Researcher: This site on the transcriptional regulator BasR from Roseovarius sets aromatic rings and prolines beside a cluster of acidic side chains. How does a small helical binder accommodate both?

Target: MTRQLRCLVIEDSQHDQLMIKRAIASAGVDAAVDVADTLDEARHFLTAKRYSIILCDNSLPDGNGADFAQELADEPKYRNTSIVIVSGWPSPFMWAKAKAAGLRVIDKNDQPQAKLSQVFKRRSRTVGQTHAS

Starting binder: SILKKLKEMLRRIQKFVNKLIMKVGPTEEVEKIDRKIQRALHKADKKIDELEEEEEEEEEEEEEENN

Modeller: We can take that substitution by substitution. The structures and binding effects here all come from computation, not measurement.

Researcher: Binder Ile21 packs on target Pro92 and Phe93, while binder Arg39 hydrogen-bonds to the target backbone at Leu60 and Pro61. What is the predicted binding consequence of p.Ile21Tyr + p.Arg39Asn?

Modeller: None. Tyr21 covers the same residues, Asn39 loses steady contact, and backbone hydrogen bonds elsewhere are both lost and gained. The effects may offset each other. The start remains the running best.

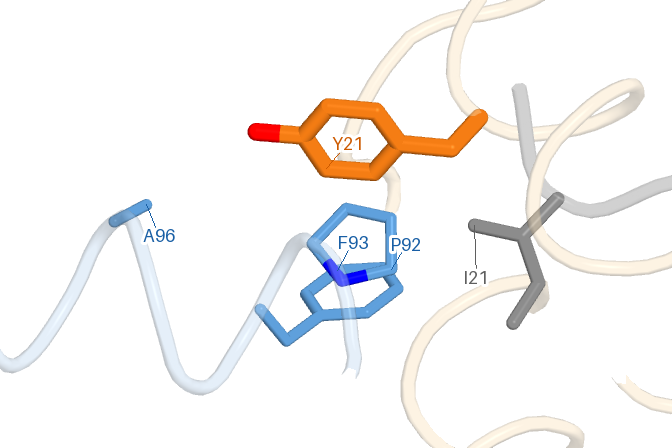
Binder p.Ile21Tyr beside target Pro92, Phe93 and Ala96, with the old side chain gray, the new one orange and target residues blue. In every panel, a dashed line is a polar contact in that particular model; some don't hold up in repeat predictions, and the text doesn't count them.

Researcher: Leu10, in the binder's first helix, rests on target Trp89. Does p.Leu10Trp do anything to binding?

Modeller: Yes, it is predicted to weaken it, so Leu10 stays. No reliable pose emerges. The larger indole may not fit where leucine does.

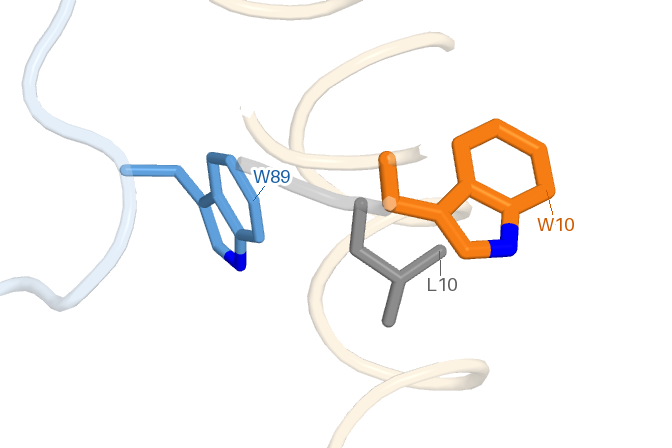
Binder p.Leu10Trp beside target Trp89.

Researcher: Asp49, in the binder's second helix, packs on target His15 near target Asp16. I propose that p.Asp49His would impair recognition. True?

Modeller: Not true; predicted recognition improves. His49 still packs on His15, and removing the carboxylate probably relieves repulsion from Asp16. Binder Arg39 also gains a salt bridge to target Asp12. This becomes the running best.

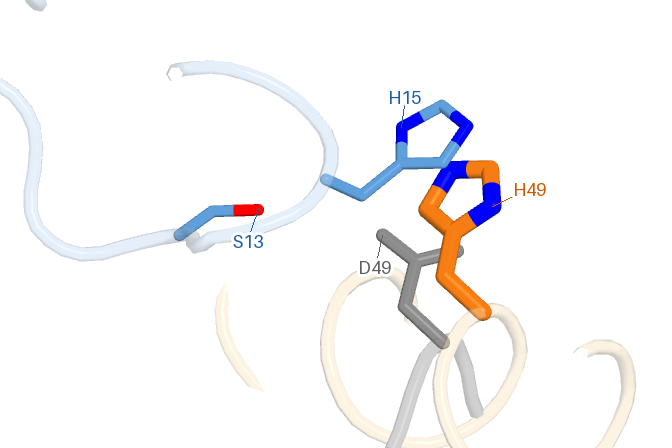
Binder p.Asp49His beside target Ser13 and His15.

Researcher: Binder Arg11 packs on target Trp89 and hydrogen-bonds to Asn109 and the Gly88 backbone. Binder His42 hydrogen-bonds to target Asp12 and touches Ser59. How would you sum up p.Arg11Asn + p.His42Phe?

Modeller: A steep predicted decline, with no dependable pose, so neither is kept. Asparagine may lack arginine's reach, and phenylalanine offers the acids no hydrogen bond. Either could be responsible.

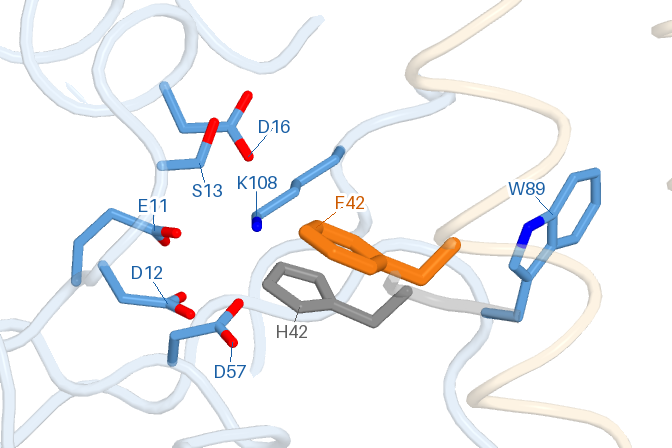
Binder p.His42Phe among target Glu11, Asp12, Asp57 and Trp89.

Researcher: Binder Arg35 packs on target Asn64 and pairs with Asp67, close to the like-charged Lys97. Binder His42 still bonds to target Asp12. Does p.Arg35Gln + p.His42Lys change binding at all?

Modeller: Yes, modelled binding strengthens. Lys42 forms salt bridges with target Glu11, Asp12 and Asp57, despite Lys108 nearby. Gln35 keeps the Asn64 contact, giving up both the salt bridge and the repulsion, while binder Glu31 now pairs with target Lys97. A flexible cation plausibly suits the acidic cluster, though the credit cannot be divided. Both join the running best.

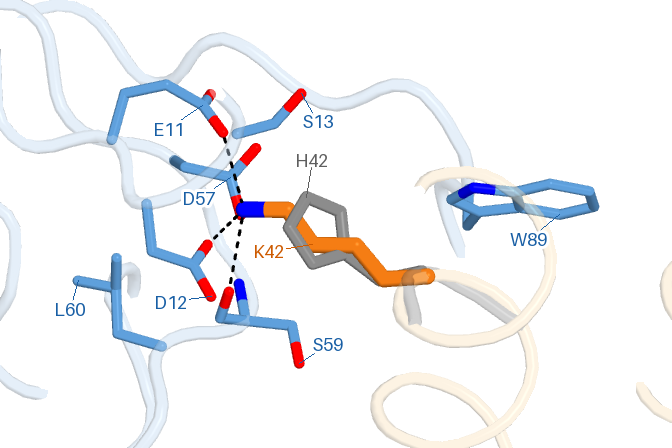
Binder p.His42Lys among target Glu11, Asp12, Asp57 and Ser59.

Researcher: Binder Asp45 packs on target Trp89 near Asp16. Binder Lys46 touches target Ser13 and binds Asp12 through a salt bridge and a backbone hydrogen bond. Would p.Asp45Thr + p.Lys46Arg impair recognition?

Modeller: It would, by the predictions, and both are dropped. Thr45 hydrogen-bonds to Trp89. Arg46 keeps the salt bridge but loses the backbone bond, and binder Lys42 stops packing on target Asp57. The fit around the acids may be disturbed.

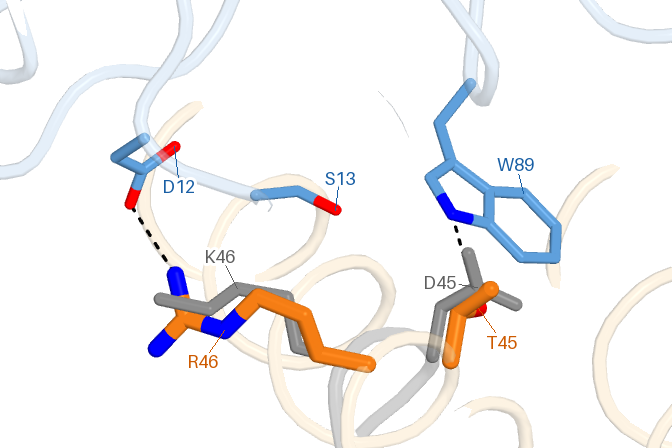
Binder p.Asp45Thr + p.Lys46Arg beside target Asp12, Ser13 and Trp89.

Researcher: Binder Gln14 packs on target Trp89 and hydrogen-bonds to the Pro90 backbone, while binder Lys42 engages the acidic cluster. Your verdict on p.Gln14Asp + p.Lys42Leu?

Modeller: Decline, and a large one in the predictions, with no trustworthy pose. Leucine cannot form salt bridges, and aspartate cannot donate a hydrogen bond to a backbone carbonyl. Both losses could matter, and the running best stands.

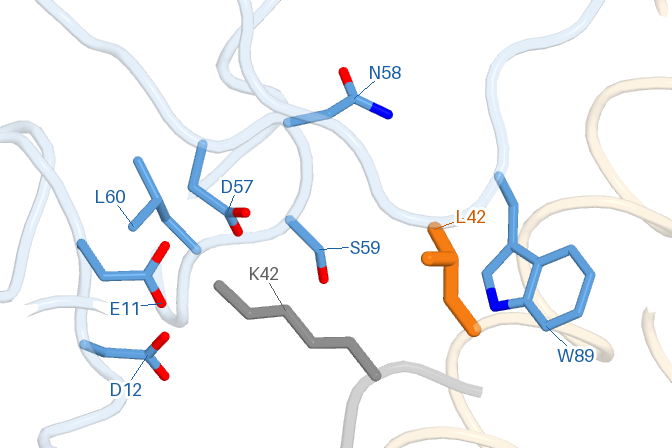
Binder p.Lys42Leu among target Glu11, Asp12, Asp57 and Ser59.

Researcher: From that same Gln14, against target Trp89 and Pro90, does p.Gln14Asn do anything?

Modeller: Not really; it is computed to be neutral and is not adopted. Asn14 preserves both interactions, suggesting that a shorter amide suffices, although binder Arg11 loses its bond to target Gly88.

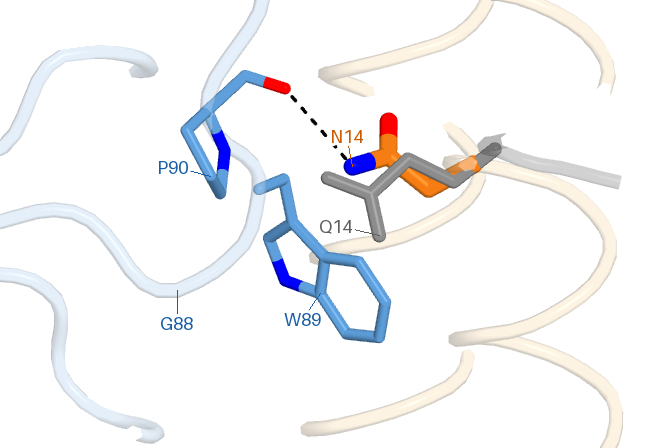
Binder p.Gln14Asn beside target Gly88, Trp89 and Pro90.

Researcher: Pro26, in the loop between the binder's helices, touches target Phe93, and binder Gln38 now packs on target Trp89. Suppose I say p.Pro26Phe + p.Gln38Thr impairs recognition. True?

Modeller: Not true; it is expected to improve. Phe26 spreads across target Pro92, Phe93 and Ala96, while Thr38 only grazes the surface. Broader nonpolar burial is a likely reason, though neither substitution appears alone. The running best takes both.

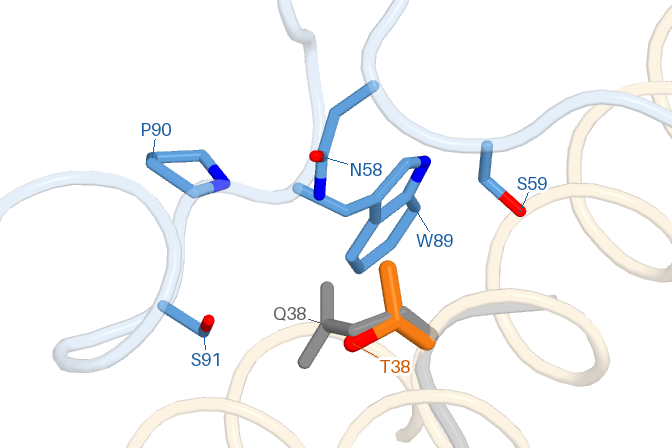
Binder p.Gln38Thr near target Asn58, Ser59, Trp89 and Ser91.

Researcher: Binder Val30 also packs on target Phe93. A verdict on the predicted effect of p.Val30Ser?

Modeller: None. Ser30 still touches the ring, so this contact apparently does not need valine's greasy bulk. Val30 stays.

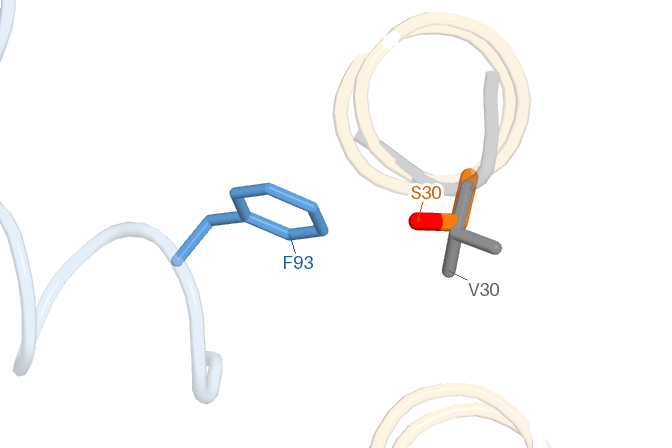
Binder p.Val30Ser beside target Phe93.

Researcher: Binder Gln14 contacts target Trp89 and Pro90, whereas binder Glu54 has no lasting target contact. Does p.Gln14Asn + p.Glu54Leu affect binding?

Modeller: Not appreciably in the model, and neither is kept. Asn14 again does glutamine's job, and Leu54 stays off the interface.

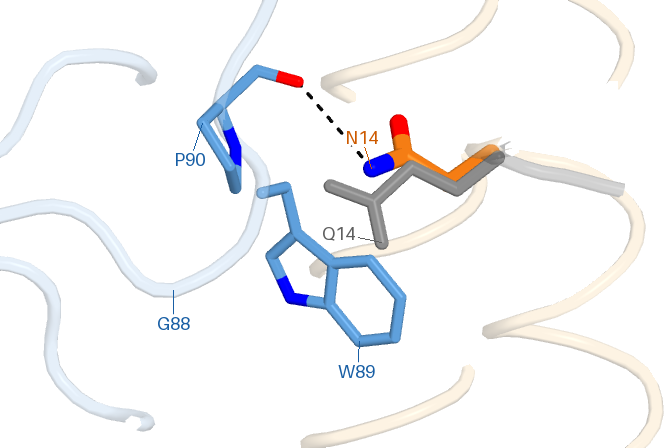
Binder p.Gln14Asn with target Gly88, Trp89 and Pro90.

Researcher: Binder Glu8 likewise has no steady partner. With Gln14 still on target Trp89 and Pro90, is it true that p.Glu8Asp + p.Gln14Asn would impair recognition?

Modeller: No, predicted recognition stays steady. Asp8 remains unengaged and Asn14 keeps both contacts. Binder His49 gains a hydrogen bond to target His15 while Arg11 loses its bond to target Gly88, perhaps an even trade. The running best is unchanged.

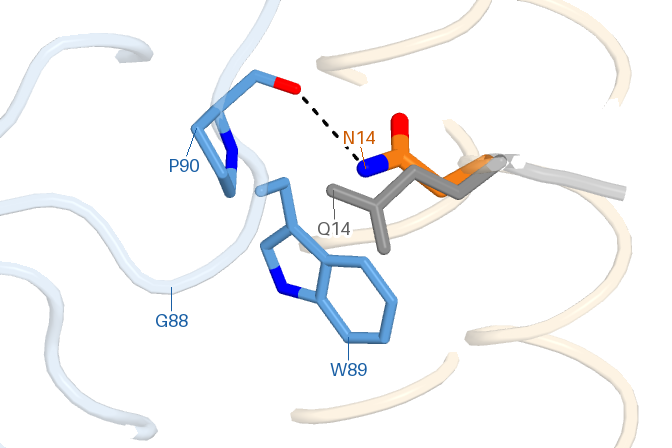
Binder p.Gln14Asn next to target Gly88, Trp89 and Pro90.

Researcher: Binder Arg11 and Leu41 both pack on target Trp89, with Arg11 also bonding to target Gly88 and Asn109. What is the short answer for p.Arg11Thr + p.Leu41Lys?

Modeller: A large decline in predicted binding, so both are discarded. Lys41 still packs on Trp89, but Thr11 scarcely reaches it. Binder Gln14 and Asn18 lose their bonds to target Pro90, and binder Met22 leaves Pro92. Arg11 may anchor the first helix, though a new charge at 41 could also hurt.

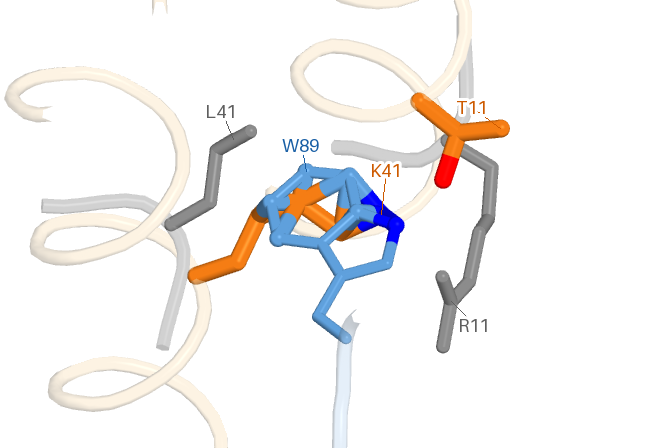
Binder p.Arg11Thr + p.Leu41Lys around target Trp89, with the old binder laid onto the new pose.

Researcher: Binder Gln14 bonds to the target's Pro90 backbone, and binder Ile21 lies on target Pro92 and Phe93. Does p.Gln14Met + p.Ile21Tyr do anything to binding?

Modeller: Yes, computed binding weakens, and neither is retained. Tyr21 keeps isoleucine's contacts. Met14 packs on target Trp89 but loses the hydrogen bond. Since asparagine is tolerated there, the missing amide is the likelier cause, though tyrosine may contribute.

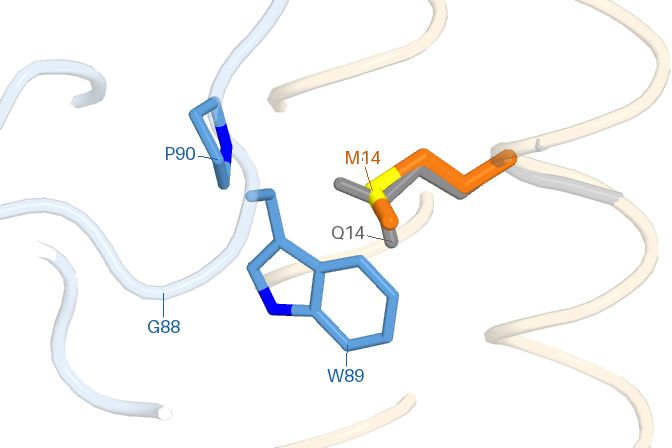
Binder p.Gln14Met beside target Gly88, Trp89 and Pro90.

Researcher: Binder Val30 touches target Phe93, and binder Glu63 makes no steady contact. My claim is that p.Val30Ser + p.Glu63Ser impairs recognition. True?

Modeller: Not true; modelled recognition holds level. Ser30 keeps the ring contact and Ser63 is uninvolved, which probably explains it. Neither is carried forward.

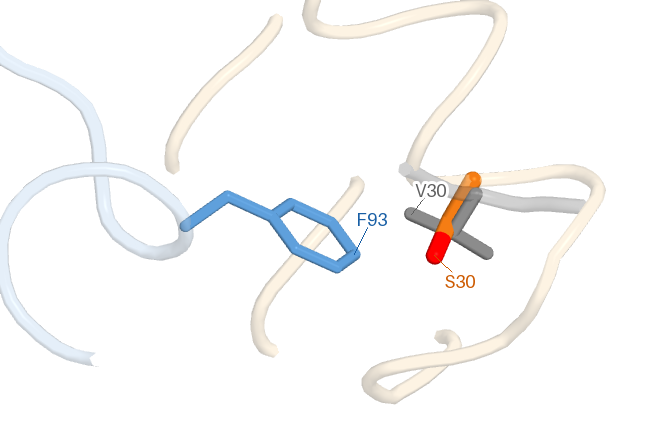
Binder p.Val30Ser against target Phe93.

Researcher: With binder Gln14 on target Trp89 and Pro90, and binder Val30 on target Phe93, what consequence is predicted for p.Gln14Asn + p.Val30Ser?

Modeller: None to speak of. Both smaller residues preserve their contacts, consistent with their separate results, and the running best stands.

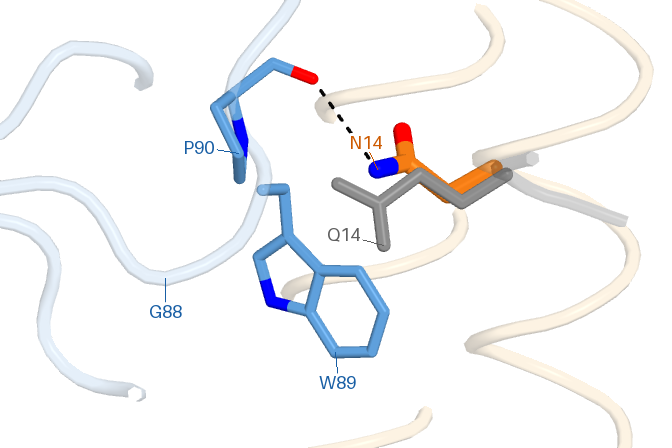
Binder p.Gln14Asn alongside target Gly88, Trp89 and Pro90.

Researcher: Which design is best overall?

Modeller: The one carrying p.Pro26Phe + p.Arg35Gln + p.Gln38Thr + p.His42Lys + p.Asp49His. It is predicted to bind far better than the start, with a confidently modelled interface.

Final binder: SILKKLKEMLRRIQKFVNKLIMKVGFTEEVEKIDQKITRALKKADKKIHELEEEEEEEEEEEEEENN

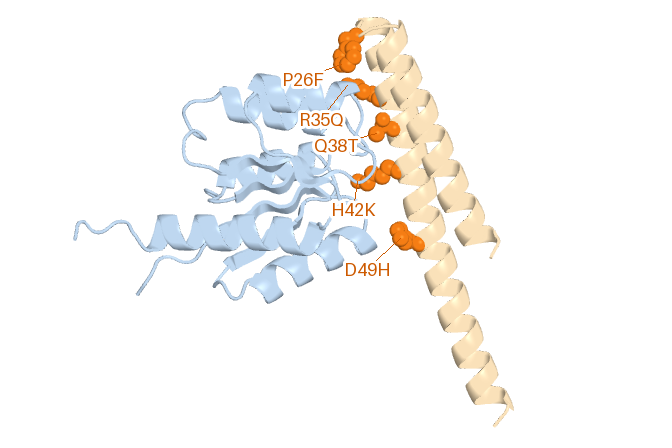
The whole final complex, with the target pale blue, the binder pale orange and side chains that differ from the start as orange spheres.

Researcher: So what does this target want from a binder?

Modeller: The predictions favor positive charge facing its acidic cluster: binder Lys42 against Glu11, Asp12 and Asp57, supported by Arg39 and Lys46 at Asp12. Near target Asp16, histidine suits binder position 49 better than aspartate.

Around target Trp89, they favor binder Leu10, Leu41 and the long, hydrogen-bonding Arg11, with an amide at 14 bonding to the Pro90 backbone, as Asn18 also does. Target Pro92 and Phe93 take nonpolar cover from binder Ile21, Met22 and Phe26, while position 30 tolerates serine.

They argue against tryptophan at binder position 10. On the evidence of paired substitutions only, they also discourage short side chains at 11, nonpolar ones at 42, aspartate or methionine at 14, lysine at 41, and threonine at 45 combined with arginine at 46.